# Designing a minibinder for phosphatidylethanolamine-binding protein

Target, an arthropod phosphatidylethanolamine-binding protein: MAAMKHLQVTRLIANHNLISTTLSKAMTTLSMSQAWLTKKVVPDVIKEVPPNKLGVQYQEITVNEGNVLKPRQAKSPPAVSWGVQDEGSLFALCMTDPDAPSRSKPSQREWHHWLVVNIPGNKVEKGETLSEYIGAGPPKDTGLHRYVFLLYAYDKKINFDEKKLSNTSGDGRANFSISKFAEKYKLGKPIAGNFFVAEFDSYVPELYKQLGLS

Starting binder: NITEKEIEEEAKRLALELLIKHELKASFQKLFVEAVKELEKKFPLSEKDKDDFFFPFAKYYLISKAELEQ

Structure prediction before any mutation:
């Protein structure tokens, strides 16, 4: 639906005798922000759409700005990729759900799923894991949840004064704010991001056992 | 429910009004977020309605911004 409407608008602009190449390029640029804005990841999680798309690849499916995944497909940590312009750069990566326990009543906003800091280059596994990966686990009958990946860049190693959280417990995951975390450590705005949506499936009870919730 | 004709009309109105309100200094993203809030006061909006509103609003944003800068 969104992809078809994007193509239709692009073709309409290209077919108008009065539309300049500059206007067509501007419309194309604006359309890159569509999913973030219409699904309200902006402003619910961050103030502005990230300037670059973060590569997020699960074994069965690629994350592509609001596509639907099943929790089973997000069981294991994804491969995450981005372009590195400066070999001295360090990165922080966060996966967070603003819709806990549900989109309509997000009393635990945000429940964070993954937090890795001081990542050298683009090798997430060499970073310092503050919060171990927990797959998408939306509760039954709460509809679709947004699972948002955000990447921050900085130049010098930071001593993050945070508790390290295991993937065998949900403790410490709720009421997180990626924006306040970024402000606390002066990480600036995210340089890349991506997100998917998911609702309950038969894997979620298995995840809850892993977390000691059942 | 908001109709396709109402989407077009509201997109044109809100793009111009919000550009003027913010003296051409607000980003597209800020204006879109504000436009949806204003539209929700008049109409219940689904996610599909917001997707359908996006390109008409972007179109009138670009047109109106160019005209006001002239």
């Amino acid at each position: 639906m969104a992809a078809m409407k994007h193509l239709q608008v692009t073709r309409l602009i290209a077919n108008h005798n009065l539309i300049s190449t500059t206007l067509s390029k501007a419309m194309t640029t604006l359309s890159m922000s569509q999913a973030w804005l219409t699904k309200k990841v902006v402003p619910d999680v961050i103030k502005e759409v990230p300037p670059n798309k973060l590569g997020v690849q699960y074994q069965e499916i690629t994350v592509n700005e609001g596509n639907v995944l099943k929790p089973r497909q997000a069981k294991s940590p994804p491969a995450v990729s981005w372009g590195v312009q400066d070999e001295g750069s360090l990165f922080a990566l966060c996966m967070t759900d603003p819709d806990a326990p549900s989109r309509s009543k997000p009393s635990q906003r945000e429940w964070h799923h993954w937090l890795v800091v001081n990542i050298p280059g683009n090798k997430v596994e060499k970073g310092e894991t503050l919060s171990e990966y927990i797959g998408a686990g939306p509760p039954k009958d709460t509809g679709l949840h947004r699972y948002v990946f955000l990447l921050y860049a900085y130049d010098k190693k930071i001593n993050f004064d945070e508790k390290k959280l295991s993937n065998t417990s949900g403790d410490g995951r709720a009421n997180f704010s990626i924006s306040k975390f970024a402000e606390k450590y002066k990480l600036g705005k995210p340089i890349a991001g991506n997100f998917f949506v998911a609702e309950f499936d038969s894997y979620v009870p298995e995840l809850y056992k892993q977390l000691g919730l059942s | 429910n908001i109709t396709e004709k109402e989407i077009e009309e509201e997109a044109k109105r809100l793009a111009l009004e919000l550009l003027i309100k913010h003296e051409l200094k607000a980003s597209f993203q800020k204006l879109f977020v504000e436009a949806v809030k204003e539209l929700e006061k008049k109409f219940p909006l689904s996610e599909k309605d917001k997707d359908d509103f996006f390109f008409p609003f972007a179109k009138y944003y670009l047109i109106s911004k160019a005209e006001l800068e002239q």

All structures and effects of sequence changes described here are a model's predictions, not measurements.

## Step 1: F55W

The starting binder is the first parent sequence, the best design so far. Its F55, in helix 3, rests against target M27, S31 and Q34. What happens with a larger tryptophan?

Result: The variant is less likely to bind, by the model, so the parent sequence stays. W55 touches M27 and S31 and hydrogen-bonds to Q34, but binder A58 loses contact with M27. The extra bulk may disturb the neighboring fit.

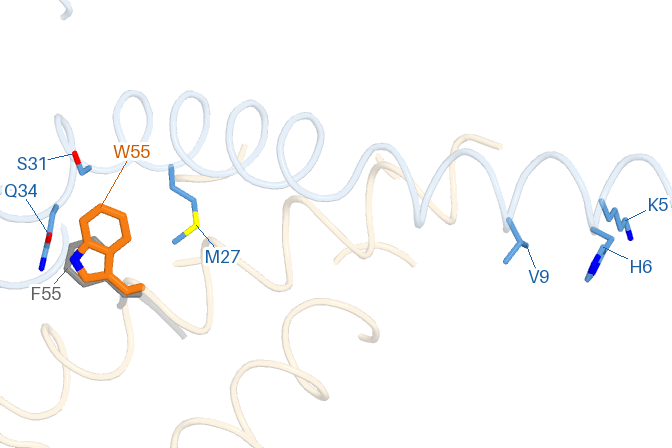
F55W near target M27, S31 and Q34, with the old side chain gray, the new one orange and target residues blue. Throughout, dashed lines are the polar contacts of just the one model drawn; only those that persist from model to model count as bonds in the text.

## Step 2: V33A

Binder V33, in helix 2, sits against target P43. How does trimming it to alanine affect the design?

Result: Predicted binding becomes far less likely, and the change is dropped. A33 has no lasting target contact, and the salt bridge from binder E40 to target K40 disappears. Valine's branches probably provide the reach needed to meet the proline ring.

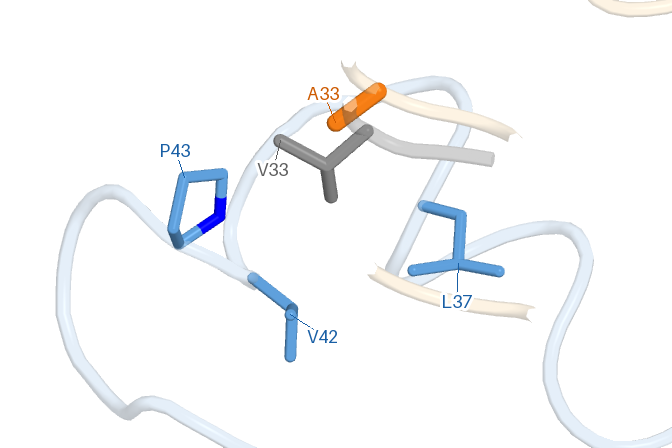
V33A beside target L37, V42 and P43.

## Step 3: F32G

The ring of binder F32, also in helix 2, lies against target L37 and T38. What follows from replacing it with glycine?

Result: The model finds binding far less likely, so F32 stays. The variant cannot be placed reliably on the target. Glycine removes a hydrophobic surface and tends to loosen helices, and either could contribute.

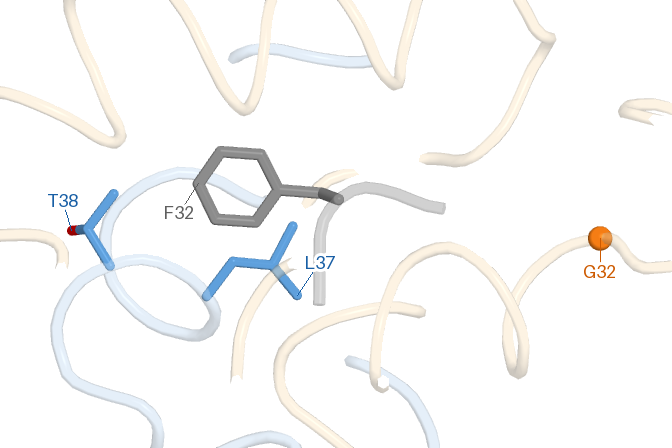
F32G overlaid on the parent's pose, with target L37 and T38.

## Step 4: E47A

Binder E47, in helix 3, forms salt bridges with target K39 and R103. How does alanine fare here?

Result: This variant is much less likely to bind, by the model, and is set aside. Its position on the target is uncertain. A methyl group presumably cannot supply the polar interactions that suit this basic patch.

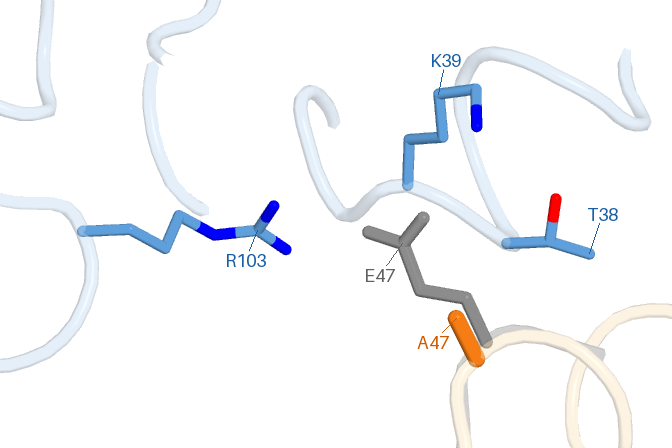
E47A overlaid on the parent's pose, with target T38, K39 and R103.

## Step 5: Y61R

Farther along helix 3, binder Y61 leans on target L30. What is the effect of arginine in its place?

Result: The modelled likelihood of binding falls sharply, and Y61 is retained. No dependable arrangement of the complex emerges. A flexible, charged side chain is probably a poor substitute for an aromatic ring beside leucine.

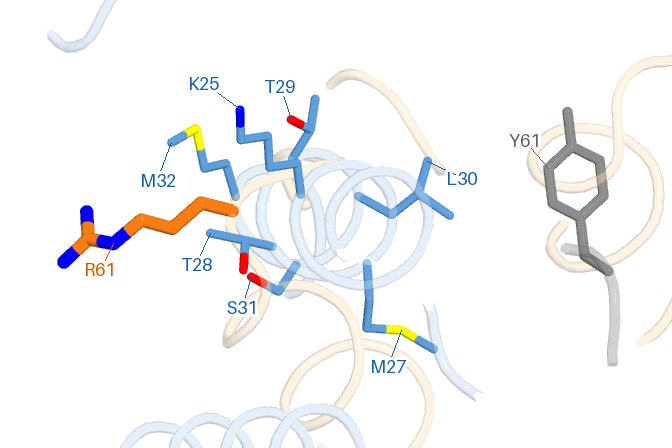
Y61R overlaid on the parent's pose, near target M27, L30 and S31.

## Step 6: E47Q

Binder E47 still pairs with target K39 and R103. What happens with glutamine, similar in shape but uncharged?

Result: Binding is about as likely as before, by the model, and the parent sequence stays. Q47 touches K39 and hydrogen-bonds to the backbone of target T38. Binder K50 and D51 lose their packing against T38, and K50 now lies near the like-charged target R103. Since glutamine is tolerated and alanine is not, polar contact may matter more than charge itself.

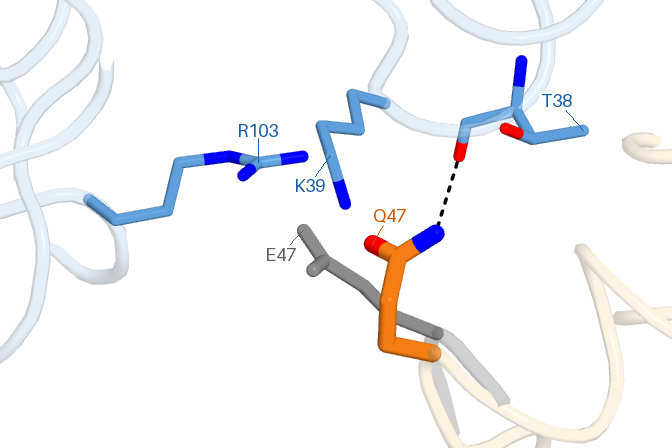
E47Q among target T38, K39 and R103.

## Step 7: Y61H

How does histidine, a smaller ring, compare with binder Y61 against target L30?

Result: By the model, the variant is far less likely to bind, and it is discarded. Its contacts cannot be assigned with confidence. Together with Y61R, this suggests a preference for tyrosine's larger, more hydrophobic ring.

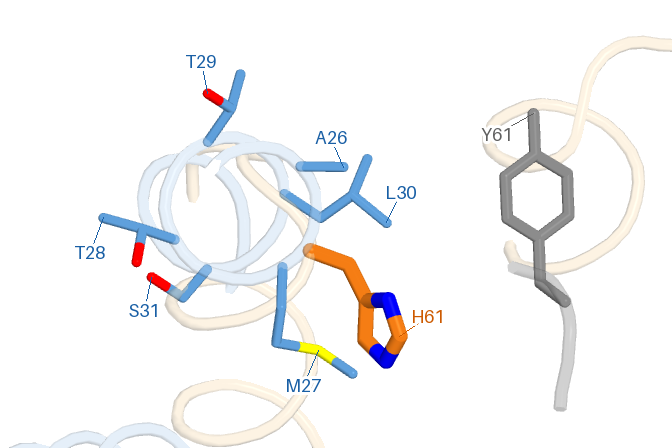
Y61H overlaid on the parent's pose, near target M27, L30 and S31.

## Step 8: F55N

Binder F55 spans target M27, S31 and Q34. What does a small, polar asparagine do here?

Result: The design is more likely to bind, by the model, and F55N enters the parent sequence. N55 touches only M27, so added contacts do not explain the gain. Given the setback with tryptophan, this partly polar patch may prefer less bulk.

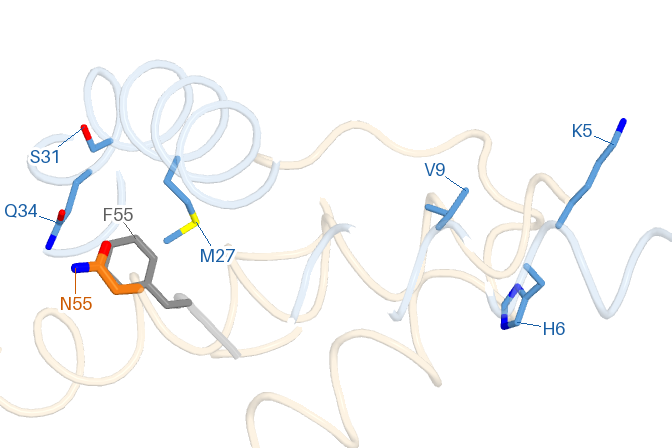
F55N beside target M27, S31 and Q34.

## Step 9: F32L

Binder F32 meets target L37 and T38. What comes of leucine, which is hydrophobic but lacks a ring?

Result: Binding is predicted to be much less likely than for the new parent sequence, so F32 remains. The model finds no convincing placement. Hydrophobicity alone seems insufficient, and phenylalanine's size or flat face may be needed.

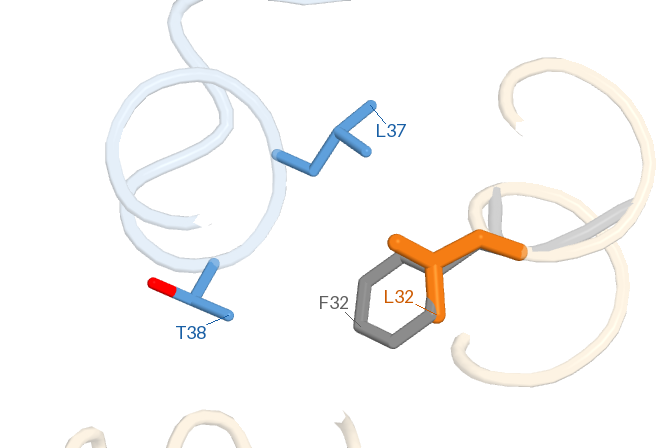
F32L overlaid on the parent's pose, with target L37 and T38.

## Step 10: E67G

Binder E67, in helix 3 near the chain's end, only grazes target H6. How does the design respond to glycine?

Result: The predicted chance of binding is essentially unchanged, and E67G is not carried forward. G67 makes no persistent target contact. This position probably contributes little to the interface.

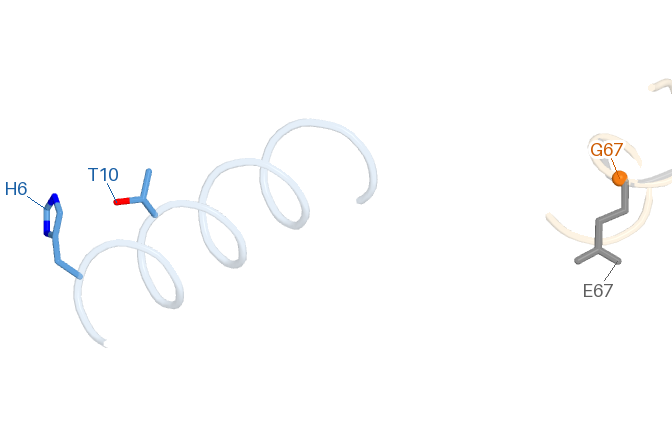
E67G near target H6 and T10.

## Step 11: L62F

Binder L62, in helix 3, nestles among target L23, A26, M27 and L30. How does phenylalanine fare on this hydrophobic helix face?

Result: The model rates the variant far less likely to bind, and L62 stays. F62 keeps the same partners, and binder D51 gains a backbone hydrogen bond with target Q34. However, binder F54 loses target S31 and binder Y61 loses L30, suggesting that the larger ring disrupts nearby packing.

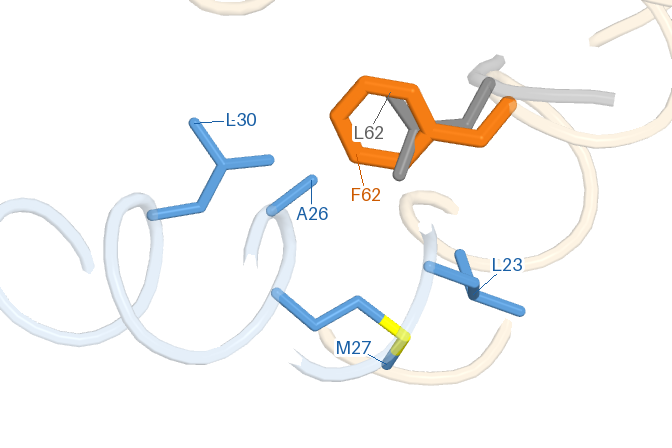
L62F among target L23, A26, M27 and L30.

## Step 12: K59V

In the parent sequence, K59 of helix 3 lies against target M27. What happens with a short, uncharged valine?

Result: The variant is about as likely to bind, by the model, and is not adopted. V59 also touches M27, so the contact probably relies on side-chain carbons more than on charge.

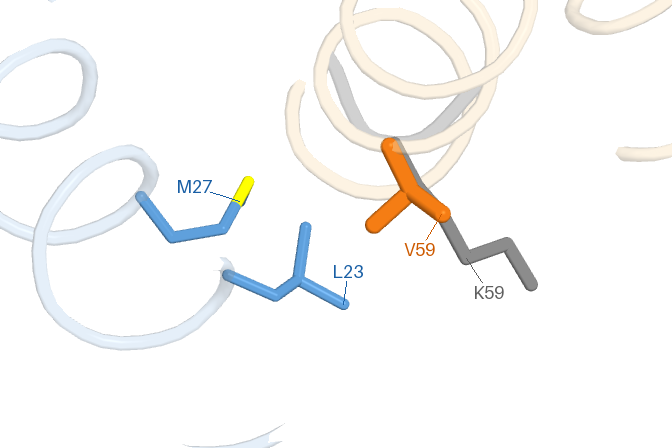
K59V beside target L23 and M27.

## Step 13: K59R

What if binder K59, still against target M27, becomes arginine, with a broader positive tip?

Result: The model sees little difference in the likelihood of binding, and K59 remains. R59 preserves the contact with M27. The position appears to accept quite different shapes.

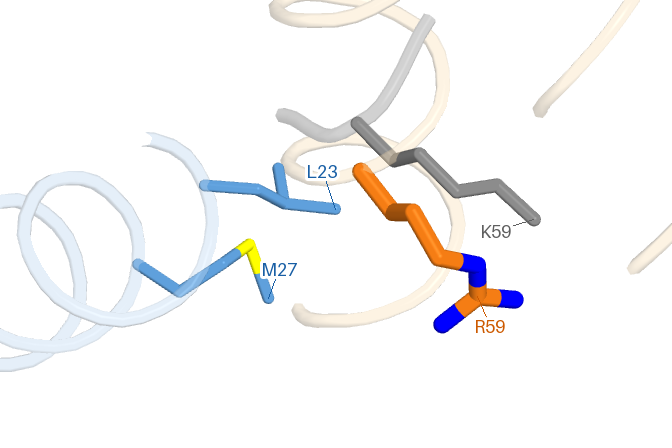
K59R beside target L23 and M27.

## Step 14: A58L

Binder A58, in helix 3, also touches target M27. What does enlarging it to leucine do?

Result: Binding becomes much less likely in the prediction, and the change is rejected. L58 reaches target L30 as well as M27, but binder F54 and Y61 lose L30, and binder N55 loses M27. Alanine's small size probably lets its neighbors settle against the target helix.

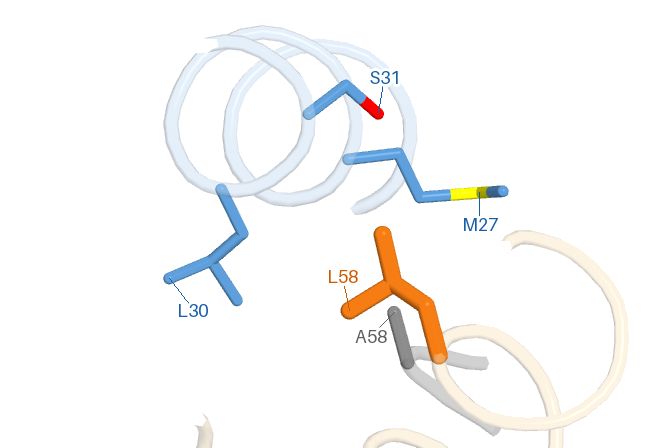
A58L facing target M27, L30 and S31.

## Step 15: F28Y

Binder F28, in helix 2, contacts target L30. What is the effect of adding a hydroxyl to make tyrosine?

Result: The variant is far less likely to bind, by the model, so F28 is kept. Y28 still meets L30, but the binder shifts on the target, separating its A58 from target M27 and its Y61 from L30. The hydroxyl may be hard to accommodate on this hydrophobic surface.

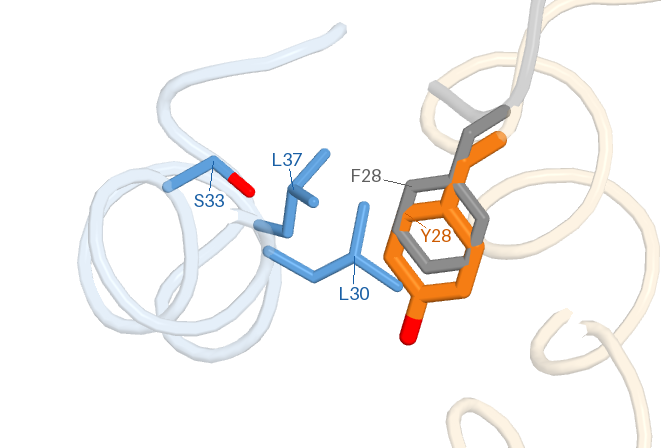
F28Y near target L30, S33 and L37.

## Step 16: E47D

Binder E47 makes salt bridges to target K39 and R103. How does aspartate, with the same charge on a shorter side chain, compare?

Result: The model makes binding more likely, and E47D joins the parent sequence. D47 keeps the salt bridge to R103 and rests against K39 without one. A less flexible acid may be easier to hold in place, though the contacts alone do not establish why it helps.

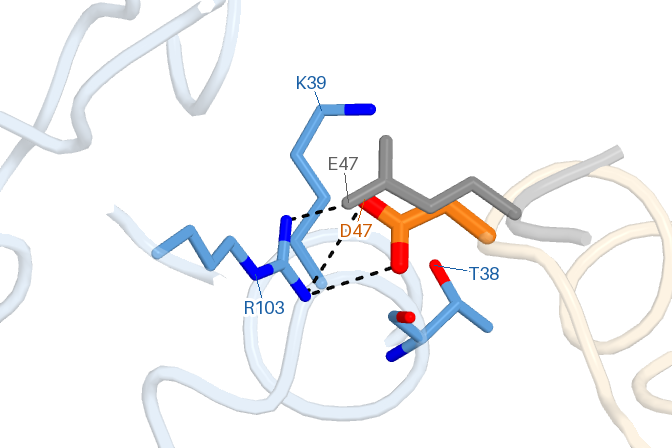
E47D among target T38, K39 and R103.

## What this target wants from a binder

The best design overall carries E47D/F55N: NITEKEIEEEAKRLALELLIKHELKASFQKLFVEAVKELEKKFPLSDKDKDDFFNPFAKYYLISKAELEQ

Its interface is confidently predicted, and by the model it is more likely to bind than the starting binder.

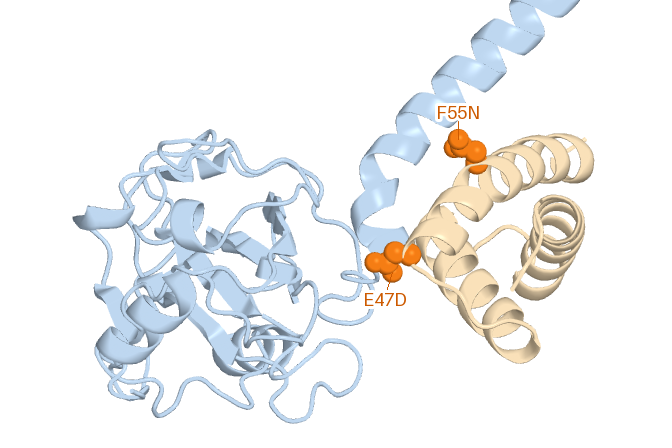
The final complex, with the target pale blue, the binder pale orange and binder D47 and N55 as orange spheres.

The predictions favor a closely fitted hydrophobic face. On binder helix 2, that means F28 against target L30 and L37, F32 against L37 and T38, and V33 against the loop residues V42 and P43. On helix 3, it means a small A58 against target M27 and L62 among L23, A26, M27 and L30. Binder Y61 is preferred to arginine or histidine, although it is not among the final design's steady contacts.

Among polar side chains, the model favors a short acid at binder position 47, facing target K39 and R103, and asparagine over a large aromatic at 55. Binder Q29, E40, K50, D51 and F54 also contact the target, but their importance is untested. Positions 59 and 67 tolerate the changes tried.

The predictions argue against shrinking binder positions 32 or 33, stripping the polar group from 47, adding a hydroxyl at 28, or adding bulk at 55, 58 or 62, where larger side chains cost neighboring contacts.